Shaping an antibody against a Eubacteriaceae N-acetyltransferase

The starting design is an antibody Fv directed at an N-acetyltransferase from Eubacteriaceae, or possibly one domain of it. Every structure and binding effect described here is computed, and none is measured.

Target: MADIQFRPEEMRAVALDGEKVIGECKVSASGRLWLLTHTEVDPAYSGQGIAGKLVDCVVEAARARGLKIHPLCDYAQKRFAVTKAYADVAK

Starting design: VH: EVQLVQSGAEVKKPGSSVKVSCKASGYDFNLKDTNWVRQAPGQGLEWMGEILPILDTTFYAQKFQGRVTITADKSTSTAYMELSSLRSEDTAVYYCARYVYLEAVPDNRDYWGQGTTVTVSS VL: DIQMTQSPSSLSASVGDRVTITCRISENAGKFVAWYQQKPGKAPKLLIYAATNLADGVPSRFSGSGSGTDFTLTISSLQPEDFATYYCQHFGEDTSTFGQGTKLEIK

Modelled complex:
Amino acid sequence: MADIQFRPEEMRAVALDGEKVIGECKVSASGRLWLLTHTEVDPAYSGQGIAGKLVDCVVEAARARGLKIHPLCDYAQKRFAVTKAYADVAK
Amino acid sequence: EVQLVQSGAEVKKPGSSVKVSCKASGYDFNLKDTNWVRQAPGQGLEWMGEILPILDTTFYAQKFQGRVTITADKSTSTAYMELSSLRSEDTAVYYCARYVYLEAVPDNRDYWGQGTTVTVSS
Amino acid sequence: DIQMTQSPSSLSASVGDRVTITCRISENAGKFVAWYQQKPGKAPKLLIYAATNLADGVPSRFSGSGSGTDFTLTISSLQPEDFATYYCQHFGEDTSTFGQGTKLEIK
């Protein structure tokens, strides 16, 4: 099971299989807004819900900071469009 | 390396307009807001407004609403600030800047242009 | 309307002194406050971001504290190069405001 953590010094959530980074979700800060720019999972780990967990991790990190998120990448846009639980951070 | 390079000094008559440019390099200009700040001689810093190019979103300080227009050219990574109906009290150094609000990459450092002196006199 | 009051407006201090500058904001700013140093003829330079975090390349004698409405910049042991004007800045959702500045003179 992949370990999902937010790395503030890298401005991304990462998915780890042991020490190996197998996925990421990146943000760029612009004022009190995070732009969600990239979501990627190693194809060898596809179909396990890792991309959704990465976006969830970014959403929780933004909530903790009192920030809003604007999704820019295709995966994140689709995920935000269908996920009611993100409404409090969606902008 | 991150740089913000501004256009040169301007001397203007009252009632005219000035347009100052700010060319960014060394980072993704479209994903970062650019702020405009001025400082009259012997006075403090005064925030004028900002633009986020990817969203084409602008905000202006109330004091300048109606006189300031901030734009960006995404293809040249250049922000512009235009101030109209100039008065003598608009004599100031005008800066563009990229702030740090929370954690940022690659570093937690602000960047400022060199400043553009605008002198408004008859 | 957000009111920001920076105090004192000016002060004189000796090398080695501990200096404290305050910024009071009329509404809850959370941690969205920064502190800047500006020397004559130069652009401002960030010292502290997010109320308490030291910016990259800034000496550790600078520190920030506070949250909410009251914020403090401290210089623990004043050095000759710290002669400058200091500003706080609040980042609102759609606006930003600078304090009026504090001029620090070294005796």
């Amino acid at each position: 099971m992949a370990d999902i953590q937010f790395r503030p010094e890298e401005m991304r959530a990462v998915a780890l299989d042991g020490e190996k980074v197998i996925g990421e979700c990146k943000v760029s800060a612009s004022g009190r807004l995070w732009l969600l720019t990239h979501t990627e999972v190693d194809p060898a780990y596809s179909g396990q819900g890792i991309a959704g967990k990465l976006v969830d991790c970014v959403v929780e990190a933004a909530r903790a900071r009192g920030l809003k998120i604007h999704p820019l990448c295709d995966y994140a846009q689709k995920r935000f469009a269908v996920t009611k639980a993100y409404a409090d951070v969606a902008k | 390396e991150v740089q913000l390079v501004q256009s040169g000094a301007e001397v203007k008559k009252p009632g005219s307009s000035v347009k100052v440019s700010c060319k960014a390099s060394g980072y993704d200009f479209n994903l970062k807001d650019t702020n405009w700040v001025r400082q009259a001689p012997g006075q403090g810093l005064e925030w004028m407004g900002e633009i986020l190019p990817i969203l084409d979103t602008t905000f202006y300080a109330q004091k300048f609403q109606g006189r300031v227009t901030i734009t960006a050219d995404k293809s040249t990574s250049t922000a512009y600030m235009e101030l109209s109906s100039l008065r003598s009290e608009d004599t100031a150094v005008y800066y563009c800047a990229r702030y740090v609000y929370l954690e940022a990459v690659p570093d937690n450092r602000d960047y400022w242009g060199q400043g553009t002196t605008v002198t408004v006199s008859s | 309307d957000i009111q920001m009051t920076q105090s004192p407006s000016s002060l004189s201090a000796s090398v080695g002194d501990r200096v404290t500058i305050t910024c009071r904001i009329s509404e809850n700013a959370g941690k969205f406050v920064a502190w800047y140093q500006q020397k004559p003829g130069k652009a401002p330079k960030l010292l502290i971001y997010a109320a308490t975090n030291l910016a990259d390349g800034v000496p550790s004698r600078f520190s920030g504290s506070g949250s909410g409405t009251d914020f403090t910049l401290t210089i623990s042991s004043l050095q000759p190069e710290d002669f400058a004007t200091y500003y706080c800045q609040h980042f609102g959702e759609d606006t930003s405001t600078f304090g009026q500045g504090t001029k620090l003179e070294i005796k």

Numbering runs sequentially along each chain. H: and L: mark the binder's heavy and light chains, and residues without a prefix belong to the target.

The binder sits over the target's Ser30–Arg32 loop and the neighboring strands. In CDR-H1, H:Leu31, H:Lys32 and H:Asp33 hydrogen-bond to Ser28, Ala29 and Ser30, respectively. In CDR-H2, H:Leu52 lies against Ser30 and Leu35, H:Ile54 against Leu72, and H:Leu55 against His70. CDR-H3 reaches Gly31, Arg65, Leu67 and the stretch from Pro8 to Met11, while L:Phe32 rests on Arg32 and Leu67.

Would H:L52T, H:E103S and L:F32W together hurt how this binder sticks to the target?

Result: Yes, they are predicted to hurt badly. H:Leu52 gives up its greasy side chain beside Leu35, H:Glu103 loses the charge that pairs with Arg65, and L:Phe32 becomes bulkier. The variant has no reliable pose, and the three effects cannot be separated.

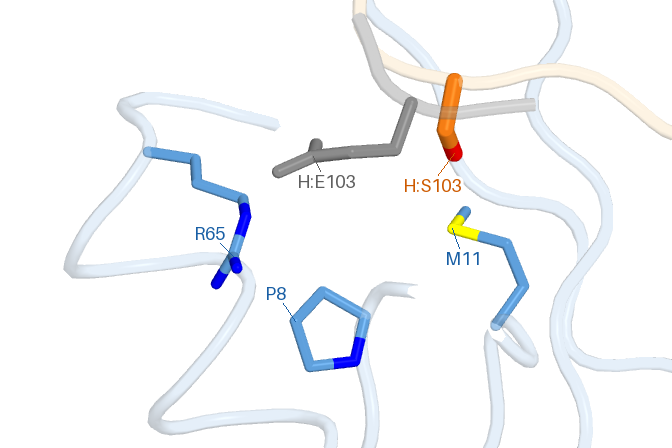
H:E103S is overlaid on the earlier pose near Pro8, Met11 and Arg65, with the old side chain gray, the new one orange and target residues blue. Each close-up shows one of several predicted models, with close polar atoms joined by dashes; the text follows the consensus of the predictions, so the two can differ.

Which better describes the H:I54L variant: a stronger binder than the best design so far, or a weaker one?

Result: A much weaker one, by prediction. H:Ile54 contacts Leu72, whereas the leucine variant finds no dependable placement. The two side chains are equally large and similarly hydrophobic, so the position of the branch may matter here.

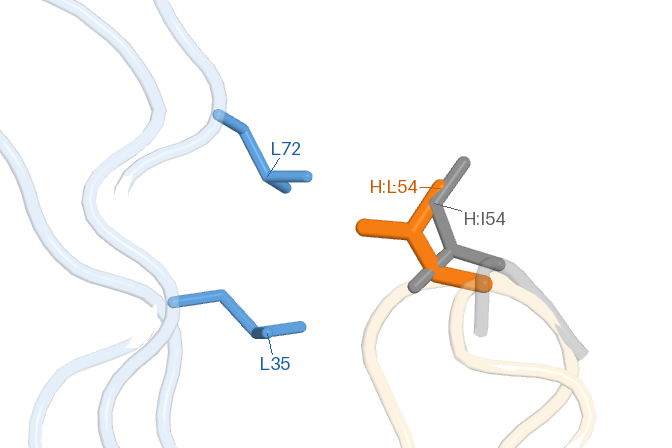
H:I54L is overlaid on the earlier pose beside Leu35 and Leu72.

If a variant with H:L52A and H:L55F were made, would it lose its grip on the target?

Result: Yes, its modelled grip would loosen greatly. One replacement shortens the side chain against Ser30 and Leu35, and the other puts a rigid ring where leucine meets His70. No convincing complex emerges, and either could be responsible.

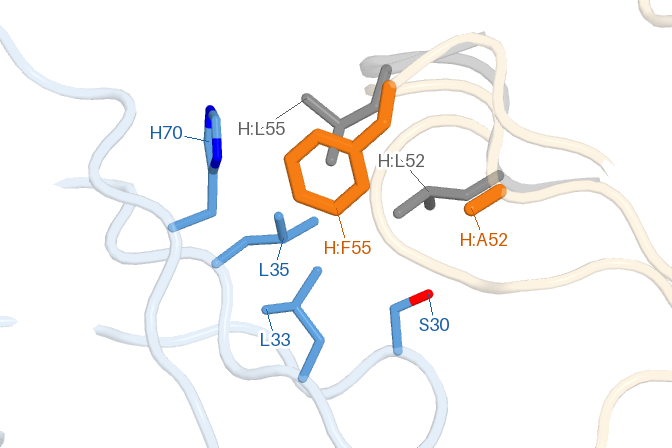
H:L55F and H:L52A are overlaid on the earlier pose with Ser30, Leu33, Leu35 and His70.

What's the binding outcome of H:L52A alone?

Result: A large predicted reduction, again without a settled pose. Alanine probably cannot fill the space H:Leu52 occupies against Ser30 and Leu35. This replacement is enough to account for the previous round, which therefore says little about phenylalanine at H:55.

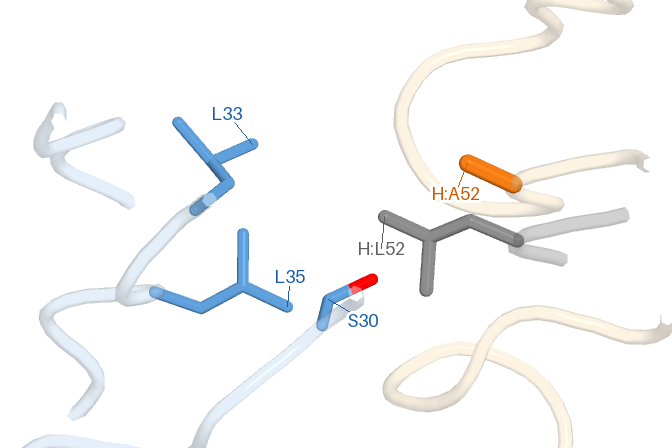
H:L52A is shown with Ser30, Leu33 and Leu35.

Would H:L31N with H:L55K hurt binding?

Result: Yes, a severe loss is expected. H:Leu31 lies against Ser28, Leu35 and Thr37, and H:Leu55 against His70. Burying an amide and a charge in their place may cost more than it returns, though the uncertain pose cannot show which matters.

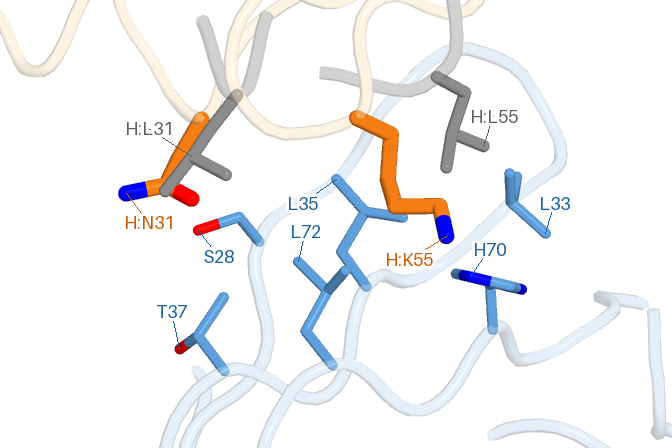
H:L31N and H:L55K are shown among Ser28, Leu33, Leu35, Thr37, His70 and Leu72.

Is the variant with H:L55W, H:E103Y and L:G92S a stronger binder or a weaker one?

Result: A far weaker one, as modelled, with no trustworthy placement. Large rings replace the leucine at His70 and the glutamate paired with Arg65, while L:Gly92, which only grazes Arg32, gains a side chain. Crowding or the lost salt bridge could each contribute.

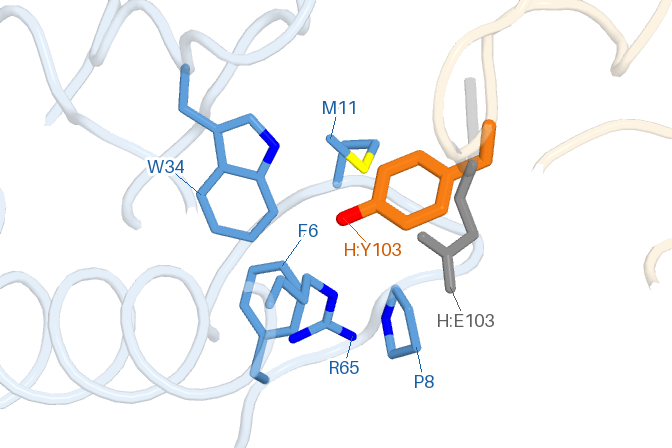
H:E103Y is overlaid on the earlier pose near Phe6, Pro8, Met11, Trp34 and Arg65.

If the H:L55N variant were made, would it lose its grip?

Result: Yes, its predicted grip would loosen sharply, and its pose becomes uncertain. Asparagine is close to leucine in size but polar, which suggests that the contact with His70 benefits from a nonpolar surface.

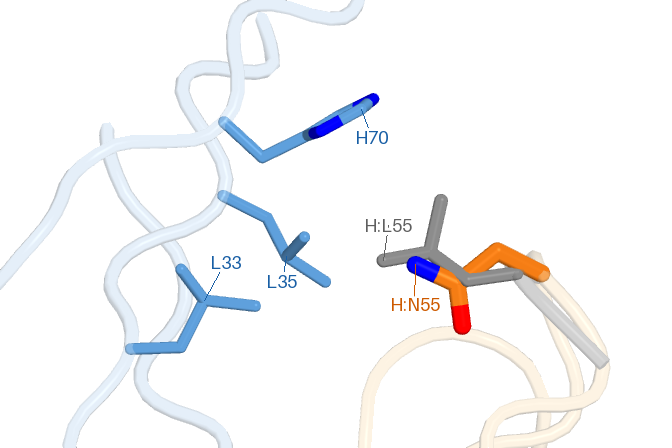
H:L55N is overlaid on the earlier pose beside Leu33, Leu35 and His70.

What's the binding outcome of H:F59M with H:V105P?

Result: A predicted improvement, and both are carried forward. In CDR-H3, H:Val105 touches Glu10 and Met11, whereas proline touches Glu9 and Met11 and may stiffen the loop in a useful shape. Neither residue at H:59 makes lasting contact with the target, but credit stays with the pair. The gain comes even though H:Leu31 loses its backbone hydrogen bond to Ser28.

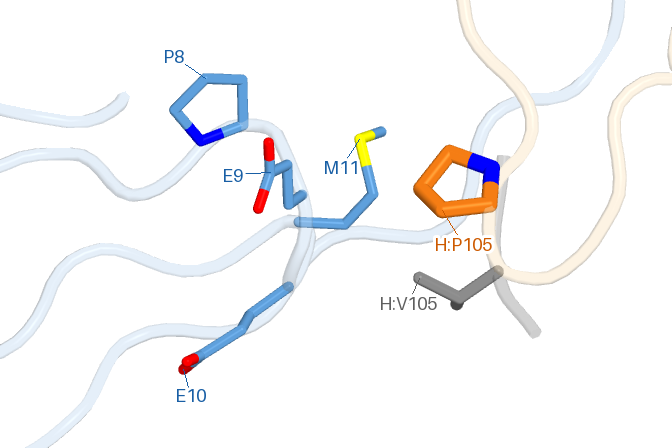
H:V105P is shown with Pro8, Glu9, Glu10 and Met11.

Would H:I54M with H:L102F hurt how the binder sticks?

Result: Yes, they are predicted to hurt a great deal. Methionine keeps the contact H:Ile54 makes with Leu72, while phenylalanine at H:102 leans on Arg65 instead of Leu67. Losing the snug pairing of two leucines may be costly, as may the more flexible methionine.

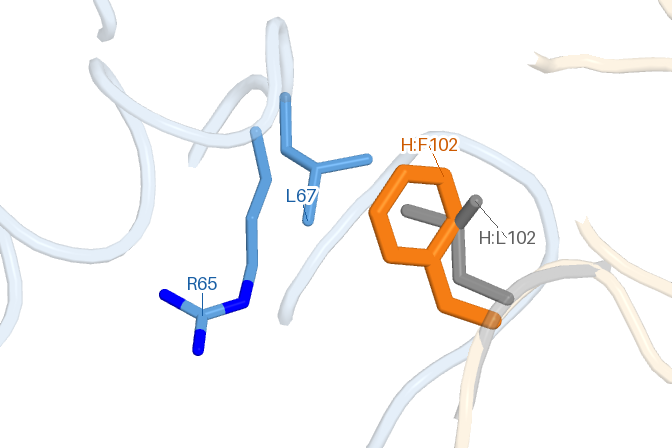
H:L102F is shown with Arg65 and Leu67.

Which describes the variant with H:L31A, H:D33T and L:F91W: stronger than the best design so far, or weaker?

Result: Much weaker, by prediction. Before the replacements, H:Leu31 covers Leu35, H:Asp33 hydrogen-bonds to Ser30 and Gly31, and the backbone of L:Phe91 bonds to Arg32. Afterward no pose is reliable. Less hydrophobic cover on Leu35 is one possible cause among several.

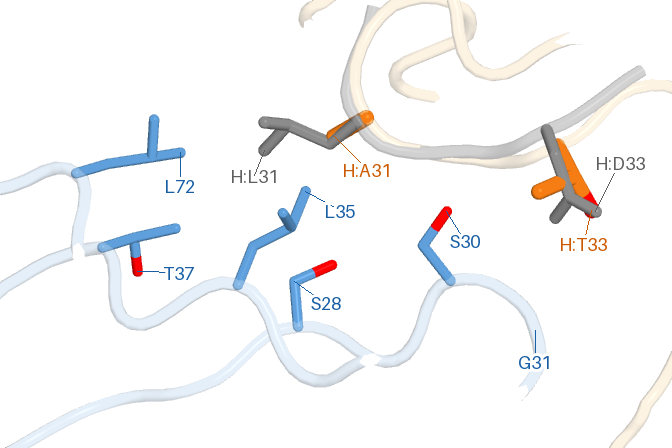
H:L31A and H:D33T are shown with Ser28, Ser30, Gly31, Leu35, Thr37 and Leu72.

If a variant with H:D33A, H:Y99F and L:T95S were made, would it lose its grip?

Result: No, its computed grip would tighten, and all three join the best design so far. H:Asp33 surrenders its hydrogen bonds to Ser30 and Gly31, which alanine only brushes, while the backbone of H:Leu31 gains a bond to Ser30. The other two positions have no persistent target contact before or after. Burying aspartate's charge may have cost more than its bonds repaid, but no variant isolates that effect.

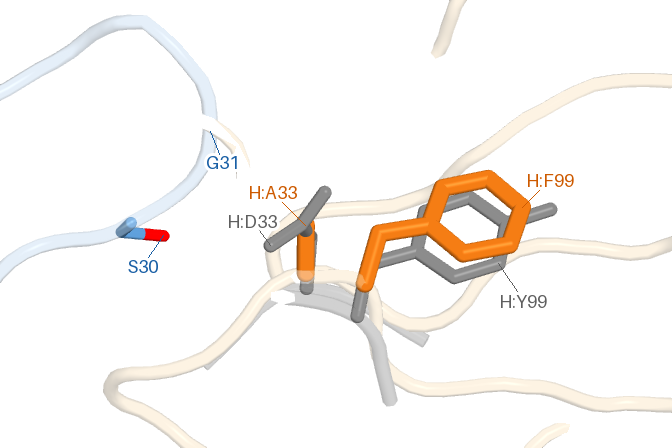
H:D33A and H:Y99F are shown with Ser30 and Gly31.

What's the binding outcome of H:I54A, H:L55Y and L:G92I together?

Result: A steep predicted reduction, with no credible pose. The side chain against Leu72 shrinks, the one against His70 becomes aromatic, and the glycine near Arg32 turns bulky. A gap, crowding or both could explain it.

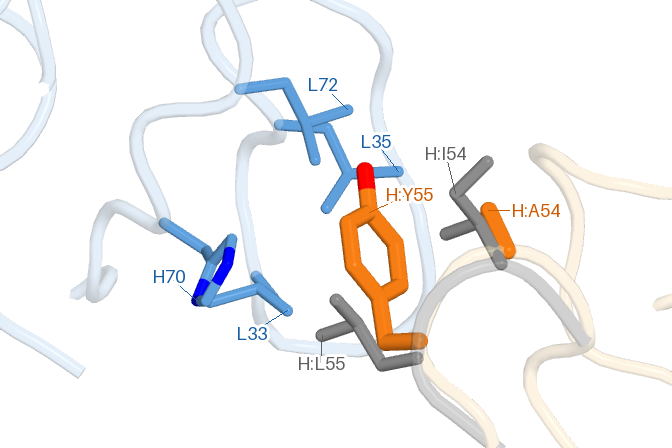
H:L55Y and H:I54A are overlaid on the earlier pose with Leu33, Leu35, His70 and Leu72.

Would H:L55Y with L:G92E hurt binding?

Result: Yes, the model predicts heavy damage and cannot place the binder with confidence. Keeping H:Ile54 and offering Arg32 an opposite charge is not enough. Tyrosine may fit poorly against His70, or L:92 may need glycine's small size and flexibility.

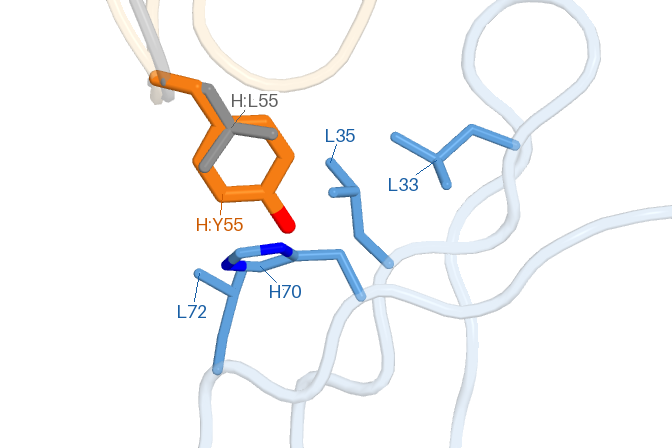
H:L55Y is overlaid on the earlier pose with Leu33, Leu35, His70 and Leu72.

Is the H:L31I variant a stronger binder or a weaker one?

Result: A stronger one, by prediction, and the replacement is kept. Both side chains rest on Leu35, and the backbone bond to Ser30 remains, so the contacts do not explain the gain. Isoleucine's branch near the backbone may fit more closely or steady CDR-H1.

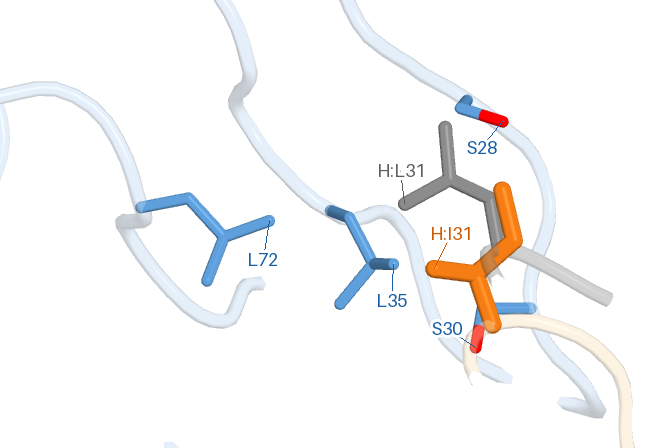
H:L31I is shown with Ser28, Ser30, Leu35 and Leu72.

If the L:E93D variant were made, would it lose its grip?

Result: Yes, its modelled grip would loosen greatly. In CDR-L3, L:Glu93 hardly reaches Arg32, whereas aspartate forms a salt bridge with it. Yet H:Ile54 loses contact with Leu35, H:Tyr101 with Arg32, and L:Phe32 with Gly66. The shorter side chain may win its bridge by pulling the interface out of alignment.

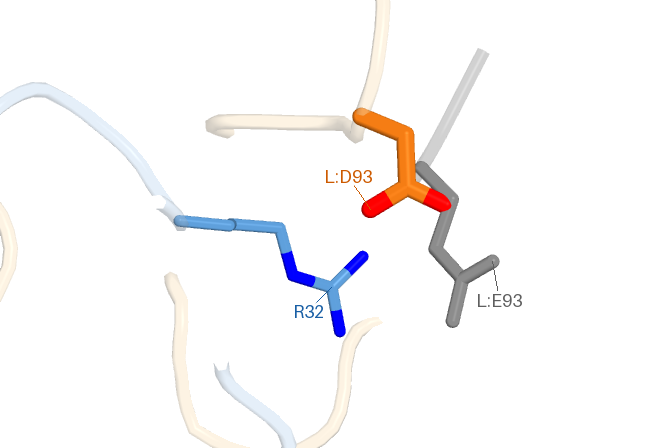
L:E93D is shown with Arg32.

The best design overall carries H:L31I, H:D33A, H:F59M, H:Y99F, H:V105P and L:T95S. It is predicted to bind far better than the start, and its interface is modelled with confidence.

Final design: VH: EVQLVQSGAEVKKPGSSVKVSCKASGYDFNIKATNWVRQAPGQGLEWMGEILPILDTTMYAQKFQGRVTITADKSTSTAYMELSSLRSEDTAVYYCARFVYLEAPPDNRDYWGQGTTVTVSS VL: DIQMTQSPSSLSASVGDRVTITCRISENAGKFVAWYQQKPGKAPKLLIYAATNLADGVPSRFSGSGSGTDFTLTISSLQPEDFATYYCQHFGEDSSTFGQGTKLEIK

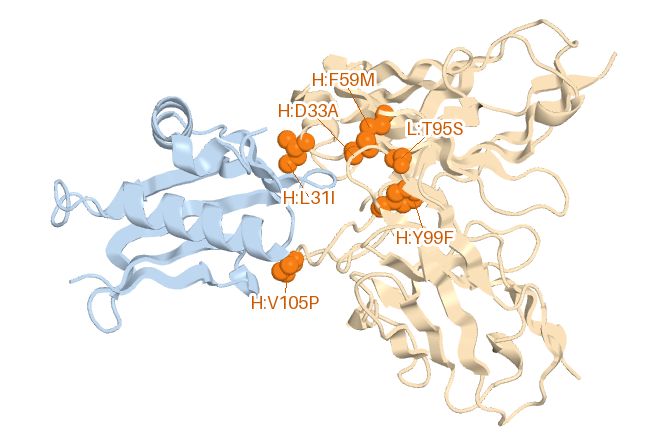
The final complex has the target in pale blue, the binder in pale orange and side chains that differ from the start as orange spheres.

For this target, the predictions favor branched aliphatic side chains over Leu35, His70 and Leu72: isoleucine at H:31 and H:54, and leucine at H:52 and H:55. They favor keeping hydrogen bonds from H:31 to Ser30, H:Lys32 to Ala29 and L:Phe91 to Arg32, each involving backbone. H:Tyr101 and L:Phe32 supply rings against Arg32, and H:Leu102 covers Arg65 and Leu67. Alanine at H:33 and proline at H:105 belong to favored combinations, though neither is tested alone.

The predictions argue against shrinking H:52, putting leucine at H:54, making H:55 polar, and shortening L:Glu93 to gain a salt bridge. Rings at H:55 or H:102 and replacements of H:Glu103 or L:Gly92 also fare poorly, but are tried only alongside other changes. Overall, close-fitting side chains appear to count for more here than added bulk or extra polar bonds.